# Nanobody edits against a RelE/ParE family toxin

The target is a type II toxin-antitoxin system RelE/ParE family toxin from Spirochaetales.

Target sequence: MKILWSKDASDDLIEIISFIAERSGKKMARGIYFRIKEKVESVREFPATGRVVPELTSIGITEIHELIEPPWRIFYRIYQNEVRILAVIDGRRNIEEILYRKVIDGKLT

Starting nanobody, numbered sequentially along the chain: QVQLVESGGGLVQPGGSLRLSCAASGFKTWDFLASWVRQAPGEGFEWVSSIIDDGSYFDGDSAKGRFTTSRDDAKNTLYLQMSNLQPEDTGVYYCATFNVGPSSFKWISWGQGTQVTVSS

Backbone model:
């Protein structure tokens, strides 16, 4: 199973790592980069391991899964030939509002 | 303004080699993370490699030691040396970086991409 990233998720990751490097130092940023990448790689063989996103099931969307690398929530979708990472979002933010916006904008595909 | 321009793509036979370049034009004040990312037609983006300011890096599974990422800070250029290319390496290759400019203005830069086609 390939692991691929949406444009938005790629931007999310770059922004997170660069922000941490500036505020908390480059050693911390490197560590977080590898933790997120390693967490994402862990679903390659069993993509359905991540739970269905609770905020989305309330509106009937059950195709989106998540992994948690605290404080980040990593959202992904399972396609026939790939797992696609759709977003990486700080779990302390208003996740429901952010995800609903992404649904409206058609960005969870 | 900072722009990233990729070059060096082209058509190559399986087993061949290419060297991609990503030239930054304008000025560059931060170099925390620079990455090569690729996209095959109709697919998402695959992280090929990333290099951090101390030279440490992350290779994606598909790189598997076939690709080497390096920087030339004097030329403001990121390189991707690709060897033993296979048809599954076909795609558009982008460089991407997070930038911090004067007065702490921040933006994410992606180049326009350079096409790599591996076909007999």
């Amino acid at each position: 199973m390939k692991i691929l990233w949406s444009k938005d998720a790629s931007d999310d990751l770059i922004e997170i790592i660069s922000f941490i490097a500036e505020r908390s130092g480059k050693k911390m940023a490197r560590g977080i980069y590898f933790r997120i990448k390693e967490k994402v790689e862990s679903v390659r063989e069993f993509p359905a391991t991540g739970r269905v996103v609770p905020e989305l099931t309330s509106i009937g969307i059950t195709e989106i899964h998540e992994l948690i690398e605290p404080p980040w929530r990593i959202f992904y979708r399972i396609y026939q030939n790939e797992v696609r990472i759709l977003a990486v979002i700080d779990g302390r933010r208003n996740i429901e509002e952010i995800l609903y916006r992404k649904v409206i904008d058609g960005k969870l595909t | 303004q900072v722009q990233l321009v990729e070059s060096g793509g082209g058509l190559v036979q399986p087993g061949g080699s290419l060297r991609l370049s990503c030239a930054a034009s304008g000025f560059k004040t931060w170099d925390f993370l620079a990455s090569w990312v690729r996209q095959a037609p109709g697919e998402g983006f695959e992280w090929v490699s990333s290099i951090i300011d101390d030279g440490s890096y992350f290779d994606g599974d598909s790189a598997k030691g076939r690709f080497t990422t390096s920087r030339d800070d004097a030329k403001n250029t990121l390189y991707l040396q690709m060897s033993n290319l296979q048809p599954e390496d076909t795609g558009v290759y982008y460089c991407a970086t997070f930038n911090v400019g004067p007065s702490s203005f921040k933006w994410i830069s992606w180049g326009q991409g350079t096409q790599v086609t591996v076909s007999s």

All structures and binding outcomes here come from computer prediction, not from measurement.

## CDR2 and CDR3 along the target's helices

Does a nanobody with Ser50 to Arg, Asp53 to Glu and Phe58 to Tyr, all in CDR2, retain less predicted affinity than the starting design, our first reference? Yes, far less, and it has no reliable pose. In the reference, Ser50 grazes target Tyr33, Asp53 forms a salt bridge with target Lys26, and Phe58 rests on target Tyr33 and Phe34. A long, charged arginine may crowd this aromatic patch, but the three edits cannot be judged separately.

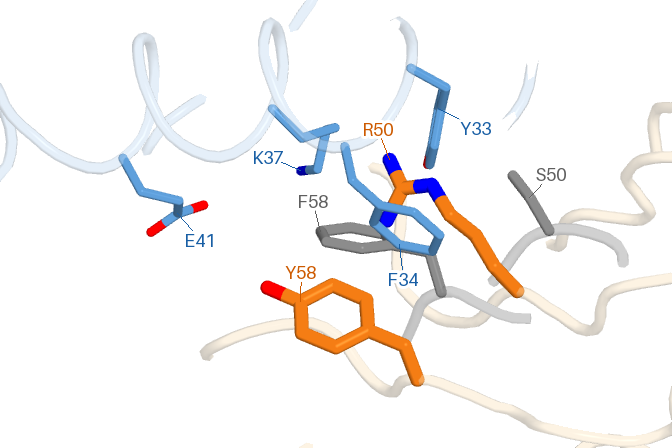
Phe58 to Tyr and Ser50 to Arg near target Tyr33, Phe34, Lys37 and Glu41, with old side chains gray, new ones orange and target residues blue. Only one of the repeated predictions is pictured each time, with dashes for its possible hydrogen bonds; some don't hold up in repeat predictions, and the text doesn't count them.

Is Ile52 to Gln, in CDR2, a gain or a loss for predicted binding? Seemingly a loss. Isoleucine only brushes target Arg30, whereas glutamine hydrogen-bonds to it and also meets target Phe34. But the pose shifts, parting binder Leu33 from target Ile17 and binder Trp47 from target Ser10 and Leu13. The new polar contact apparently does not repay the lost packing.

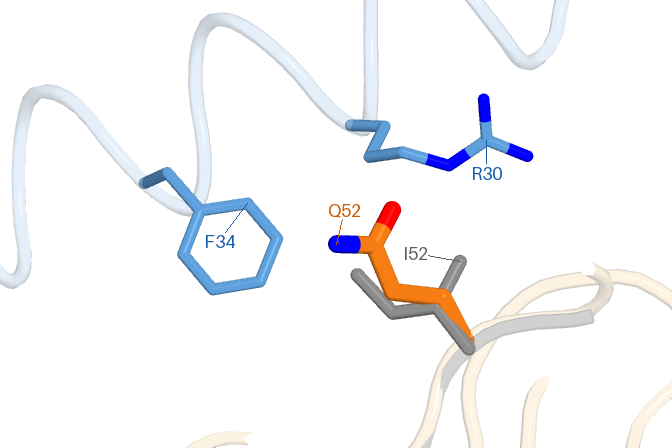
Ile52 to Gln beside target Arg30 and Phe34.

True or false: Phe98 to Asn, in CDR3, strengthens predicted binding. False; it gets much weaker, with no dependable placement on the target. The phenyl ring lies along target Ile14, Glu15 and Ser18. A small, polar amide probably cannot cover that stretch of helix as the ring does.

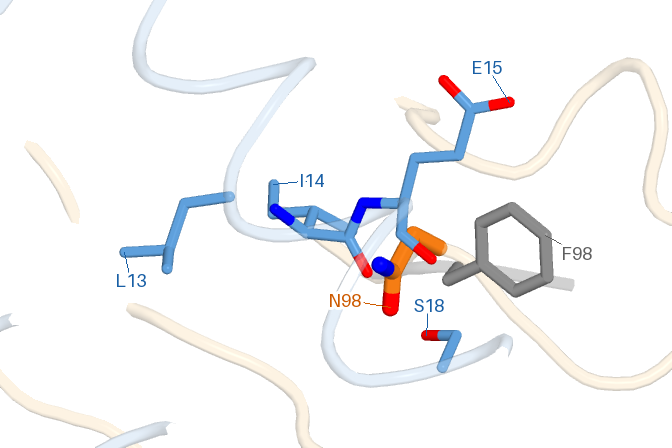
Phe98 to Asn against target Leu13, Ile14, Glu15 and Ser18.

Does Val100 to Gly, also in CDR3, help or harm modelled binding? It harms it greatly, leaving the pose uncertain. Valine makes only glancing contact with target Glu22, too little to explain the result. Glycine's flexibility may loosen the loop.

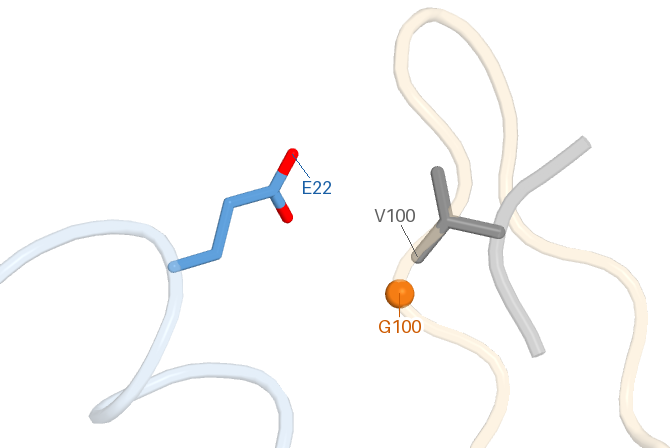
Val100 to Gly near target Glu22.

Does the CDR2 combination of Ser50 to Glu, Asp54 to Thr and Tyr57 to Phe gain or lose predicted affinity? It loses a great deal, and no credible complex emerges. Glutamate brings a charge to a site next to target Tyr33, threonine cannot keep Asp54's salt bridge with target Arg30, and Tyr57 has no stable contact to lose. Either change in charge could matter, though neither is isolated.

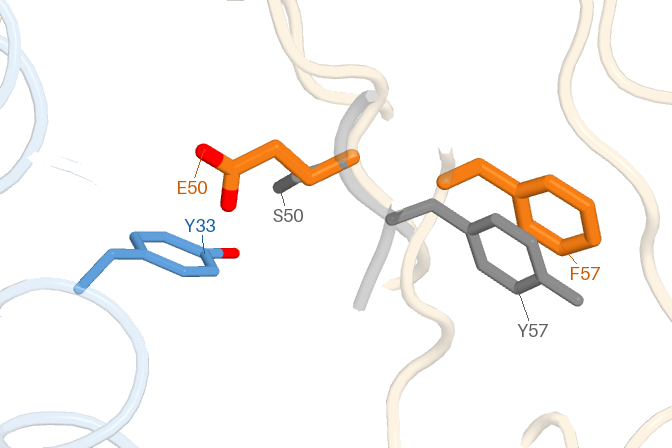
Ser50 to Glu and Tyr57 to Phe around target Tyr33.

## Target Tyr33, Ile14 and their surroundings

Is Ser50 to Val alone predicted to bind better, worse or the same as the reference? Better, and it becomes the new reference. Where serine skims target Tyr33, valine sits against the ring. Binder Ile52 and Tyr57 also close on that tyrosine as Phe58 leaves it, and Ile52 reaches target Ile17. Binder Asp61 no longer lies near the like charge of target Glu41. A compact, uncharged side chain seems to let CDR2 settle around the ring.

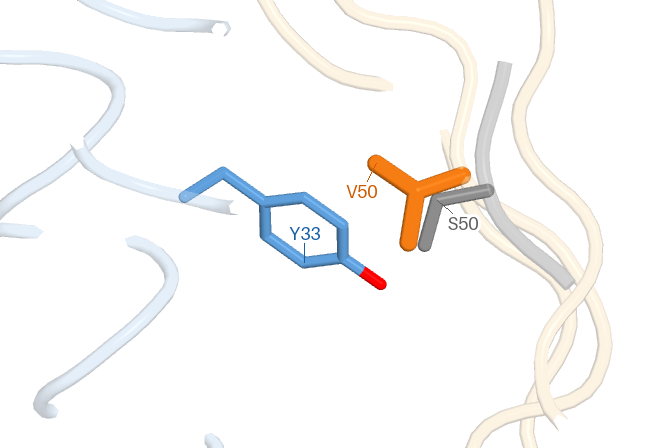
Ser50 to Val beside target Tyr33.

With Tyr57 to Val in CDR2, plus Phe98 to Leu and Ile108 to Pro in CDR3, is less affinity expected? Yes, much less, and the model cannot place the binder with confidence. In the reference, Tyr57 covers target Tyr33 and Phe34, Phe98 covers target Ile14, Glu15 and Ser18, and Ile108 touches target Asp11 and Ile14. Two rings shrink while proline constrains the backbone, so there are several possible causes.

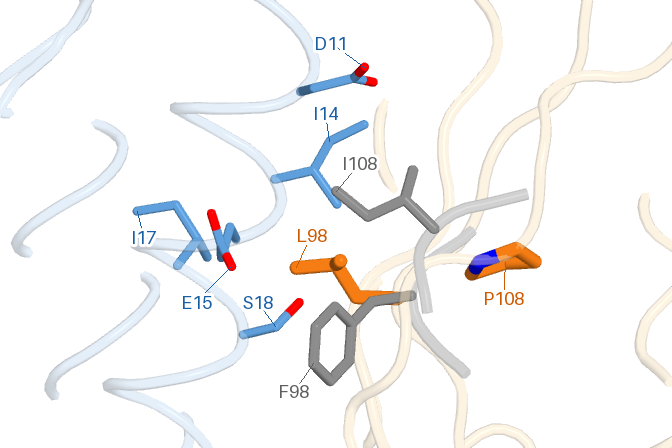
Phe98 to Leu and Ile108 to Pro by target Asp11, Ile14, Glu15, Ile17 and Ser18.

Do Leu33 to Glu in CDR1, Ile52 to Leu and Phe98 to Asp add up to a predicted gain or loss? Seemingly a heavy loss, without a trustworthy pose. Binder Leu33 and Phe98 both touch target Ile14, while binder Leu33 and Ile52 share target Ile17. Two carboxylates are probably costly to bury on this greasy surface, and reshaping position 52 may add to the cost.

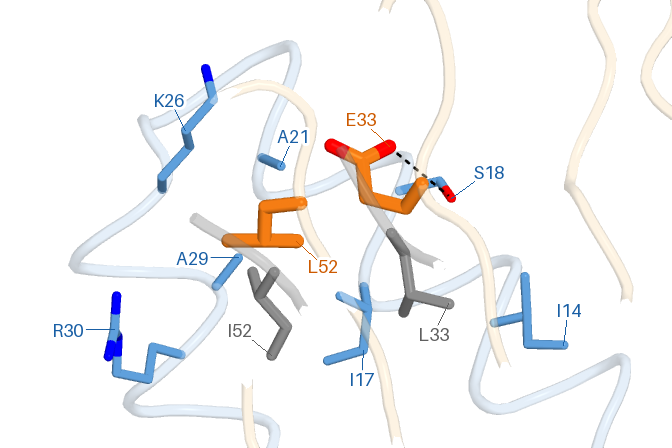
Ile52 to Leu and Leu33 to Glu near target Ile14, Ile17, Ala29 and Arg30.

True or false: Leu33 to Val, Ile52 to Gly and, in CDR3, Ala96 to Gly together strengthen modelled binding. False; it weakens sharply, and the pose is unresolved. All three edits remove carbon from the interface. Binder Leu33 spans target Ile14 and Ile17, Ile52 nestles among target Ile17, Ala29, Arg30 and Tyr33, and Ala96 just reaches target Ile14. Together the trims may leave gaps.

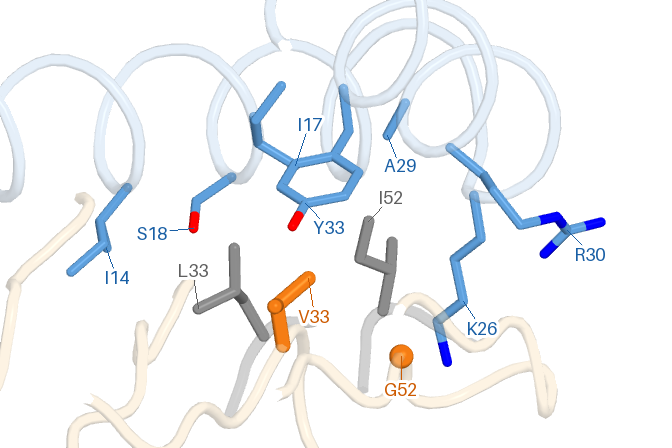
Ile52 to Gly and Leu33 to Val by target Ile14, Ile17, Ala29, Arg30 and Tyr33.

Is Lys106 to Leu, in CDR3, expected to help or harm binding? It harms it badly, and no convincing arrangement is found. Lysine forms a salt bridge with target Glu22, which leucine cannot do. In this reference, the positive charge appears to help hold the loop against the acidic side of the helix.

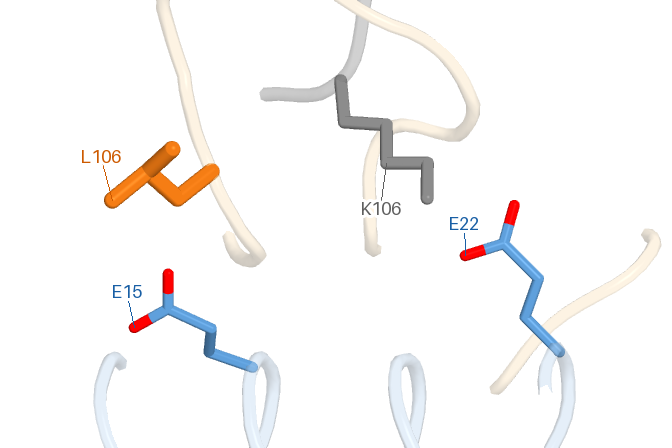
Lys106 to Leu near target Glu15 and Glu22.

## The three loops and the surface from target Ile14 to Lys37

Does combining Phe32 to Tyr in CDR1, Val50 back to Ser and Ile108 to Lys gain or lose computed affinity? It gains affinity, and all three edits pass into the new reference. The pose shifts. Phe32 touches target Ser18, Ala21 and Glu22, whereas Tyr32 lies on target Ala21, Lys26 and Arg30, a partly polar setting that may suit its hydroxyl. Ser50 hydrogen-bonds to target Tyr33 and contacts target Phe34. Lys108 has no lasting contact, giving up isoleucine's hold on target Asp11 and Ile14.

Binder Leu33 moves from target Ile14 and Ile17 to target Tyr33, binder Ser35 adds another hydrogen bond to that tyrosine, and binder Trp47 forms one with target Ser10. No single edit can take the credit, but the choice between serine and valine at position 50 seems to depend on the pose.

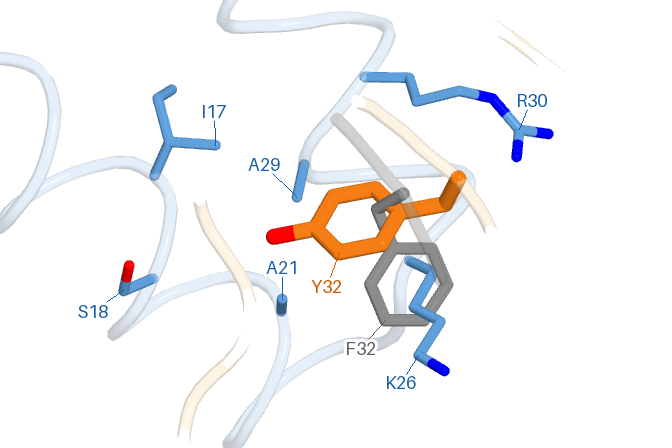
Phe32 to Tyr among target Ser18, Ala21, Lys26 and Arg30.

Is Phe98 to Gly better, worse or the same for predicted binding? Far worse, with no well-defined pose. The ring now bridges target Ile14, Ile17 and Tyr33, and glycine has no side chain to fill that hydrophobic space. As with asparagine earlier, losing the nonpolar bulk here seems very costly.

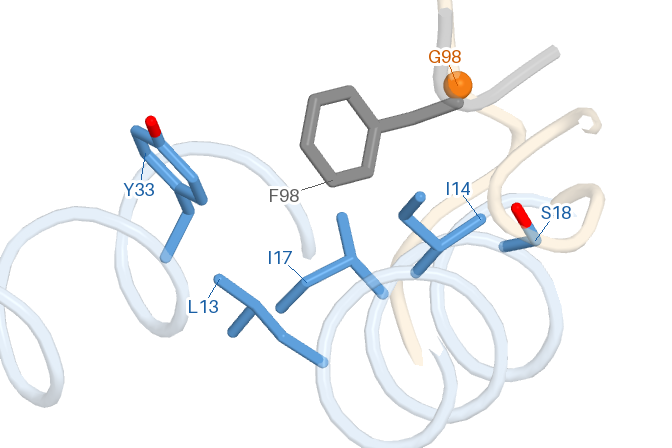
Phe98 to Gly facing target Ile14, Ile17 and Tyr33.

Does Ile52 to Leu, joined by Asn99 to Val and Ser103 to Asp in CDR3, leave less predicted affinity than the reference has? Yes, far less. Leucine keeps isoleucine's contact with target Arg30 but loses target Phe34. Val99 drops asparagine's faint touch on target Ser18, and position 103 has no regular partner before or after. In the shifted pose, binder Asp53 and Asp54 gain salt bridges to target Lys26 and Arg30, but binder Asp31 loses its own to Lys26. The hydrogen bonds from binder Ser35 and Trp47 also vanish, and the new charge pairs apparently fail to compensate.

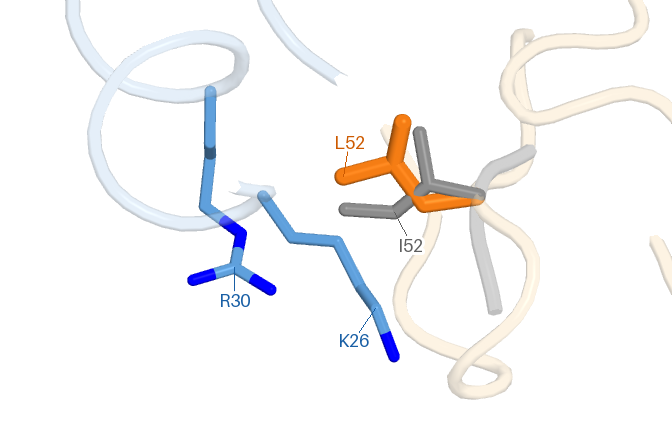
Ile52 to Leu near target Lys26 and Arg30.

Are Tyr32 to Pro, Tyr57 to Phe and Val100 to Leu together a gain or a loss in the model? Seemingly a large loss of binding, with the placement left in doubt. Proline removes the ring lying on target Ala21, Lys26 and Arg30, and may bend CDR1. The changes at Tyr57, beside target Phe34, and Val100, beside target Glu22, are chemically milder but cannot be cleared of blame.

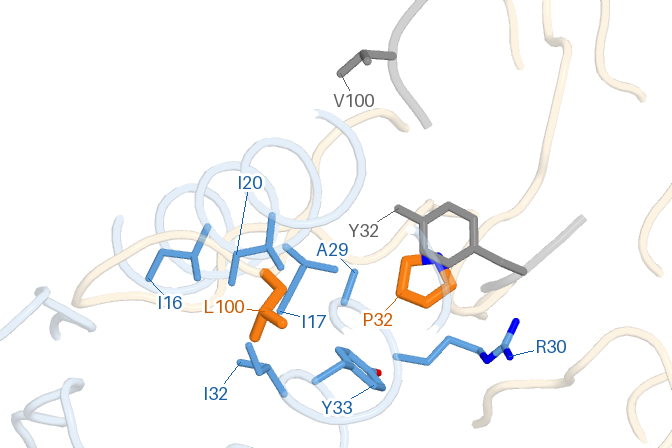
Tyr32 to Pro and Val100 to Leu, with target Ile17, Ile20, Ala29, Arg30 and Tyr33.

True or false: Asp59 to Ser, in CDR2, strengthens predicted binding. False; it falls steeply, and the binder finds no secure position. Aspartate forms a salt bridge with target Lys37. Serine is shorter and neutral, so this lone edit suggests that the charge pair helps anchor the pose.

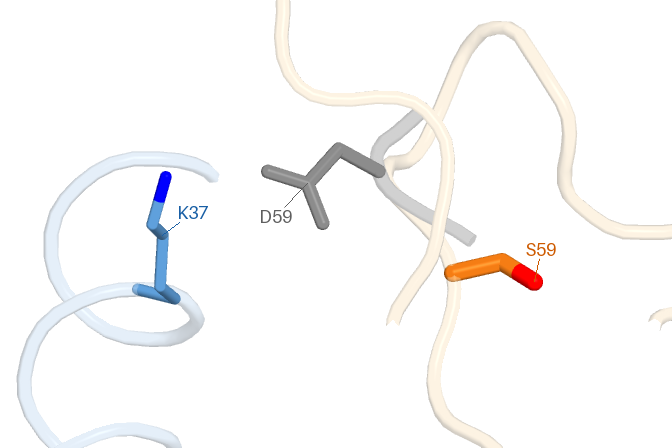
Asp59 to Ser beside target Lys37.

Do the CDR3 edits Thr97 to Val, Phe98 to Leu and Ser104 to Arg help or harm expected binding? Neither, really, and the reference stays. Positions 97 and 104 lose their marginal contacts with target Ile14 and Glu22, respectively. Leu98 touches target Glu15 instead of Ile14, Ile17 and Tyr33. The pose is different altogether, so the tie does not show that leucine can do the ring's job in the reference pose.

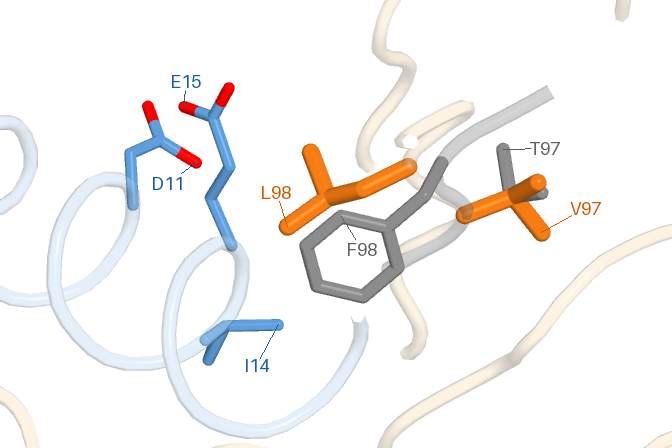
Phe98 to Leu and Thr97 to Val near target Asp11, Ile14 and Glu15.

## CDR1 and its neighbours near target Lys26 and Phe34

Does a CDR1 carrying Asp31 to Gly, Tyr32 to Leu and Leu33 to Phe gain or lose predicted affinity? It loses affinity. Gly31 forfeits the salt bridge to target Lys26, and Leu32 keeps target Ala21 but trades Lys26 and Arg30 for Glu22. Binder Phe33 reaches target Ile14 and Ile17, keeping target Tyr33 but leaving Phe34. As the pose shifts, binder Ser35, Trp47 and Ser50 lose their hydrogen bonds, which may outweigh the added hydrophobic contact.

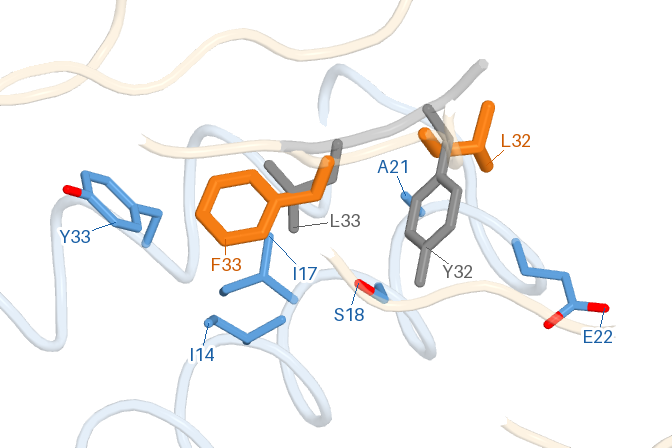
Tyr32 to Leu and Leu33 to Phe by target Ile14, Ile17, Ala21, Glu22 and Tyr33.

Is a variant with Leu33 to Ile, Tyr57 to Thr and Val100 to Pro computed to bind better, worse or the same? Much worse. Binder Ile33 leaves target Tyr33 and Phe34 for Ser18, Thr57 loses target Phe34, and Pro100 only skims target Glu22. The binder shifts, gaining a salt bridge from its Lys106 to target Glu15 while its Asp31 and Tyr32 let go of target Lys26. Weaker coverage of the two target rings is a plausible cause.

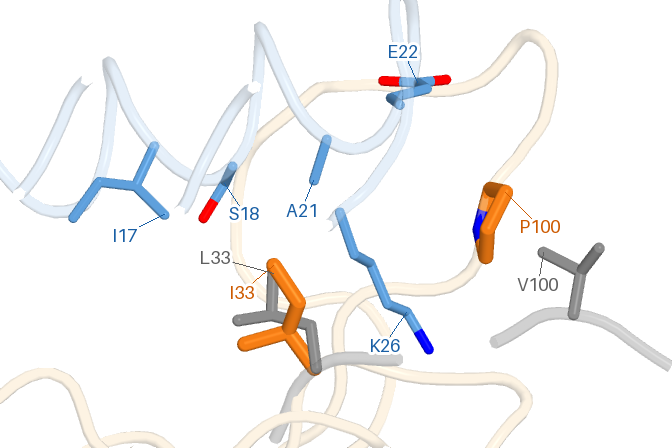
Leu33 to Ile and Val100 to Pro near target Ser18, Ala21, Glu22 and Lys26.

With Asp31 to Ser, Ser50 to Gly and Tyr57 to Glu, does the nanobody retain less modelled affinity? Yes, it retains less. Ser31 loses the salt bridge to target Lys26, Gly50 loses target Tyr33 and Phe34, and Glu57 swaps contact with target Phe34 for a backbone hydrogen bond with target Arg30. In the shifted pose, binder Leu33 returns to target Ile14 and Ile17, and binder Ser35 releases target Tyr33. Again the loss coincides with a looser grip on that tyrosine.

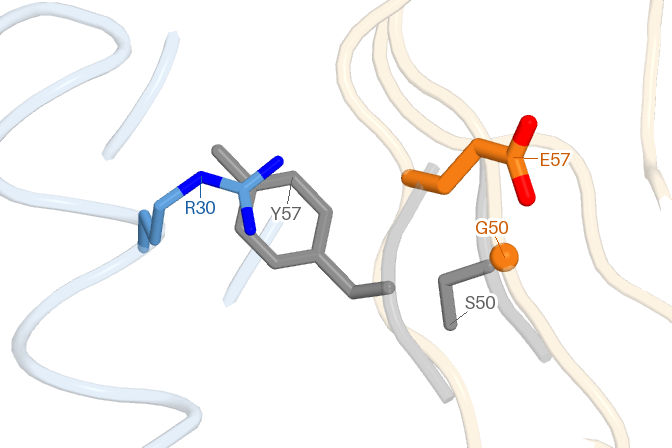
Ser50 to Gly and Tyr57 to Glu near target Arg30.

## What this target wants from a binder

The best design overall comes from the trial combining Phe32 to Tyr, Val50 to Ser and Ile108 to Lys. It differs from the start only at Tyr32 and Lys108, yet is predicted to bind far better, with a confidently modelled interface.

Final sequence: QVQLVESGGGLVQPGGSLRLSCAASGFKTWDYLASWVRQAPGEGFEWVSSIIDDGSYFDGDSAKGRFTTSRDDAKNTLYLQMSNLQPEDTGVYYCATFNVGPSSFKWKSWGQGTQVTVSS

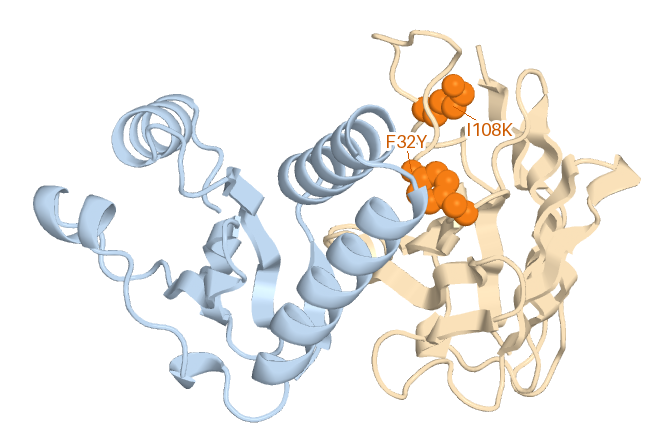
The final complex, with the target pale blue, the binder pale orange and side chains that differ from the start as orange spheres.

The predictions favor a binder that surrounds target Tyr33 and Phe34. Binder Ser35 and Ser50 hydrogen-bond to the tyrosine, while Leu33, Ile52 and Tyr57 supply nonpolar and aromatic surface. Position 50 does best with a small, uncharged side chain, valine or serine according to the pose. Position 98 favors a large hydrophobic residue, here phenylalanine, over target Ile14 and Ile17.

Around this core, the predictions favor acids at binder positions 59 and 31, facing target Lys37 and Lys26, with tyrosine at 32 and valine at 100. The framework, never edited, contributes too. Its Phe45 pairs backbones with target Trp5, Glu43 forms a salt bridge with target Lys2, and Trp47 and Trp110 lie against the helix bearing target Ser10 and Ile14.

The clearest things to avoid, each tested alone, are asparagine or glycine at 98, glycine at 100, glutamine at 52, serine at 59 and, in the earlier pose, leucine at 106. Charges at 33 or 50 and prolines in the loops also fare poorly, though only in combinations. In these models, a new hydrogen bond or salt bridge tends not to pay when it comes at the expense of the central contacts.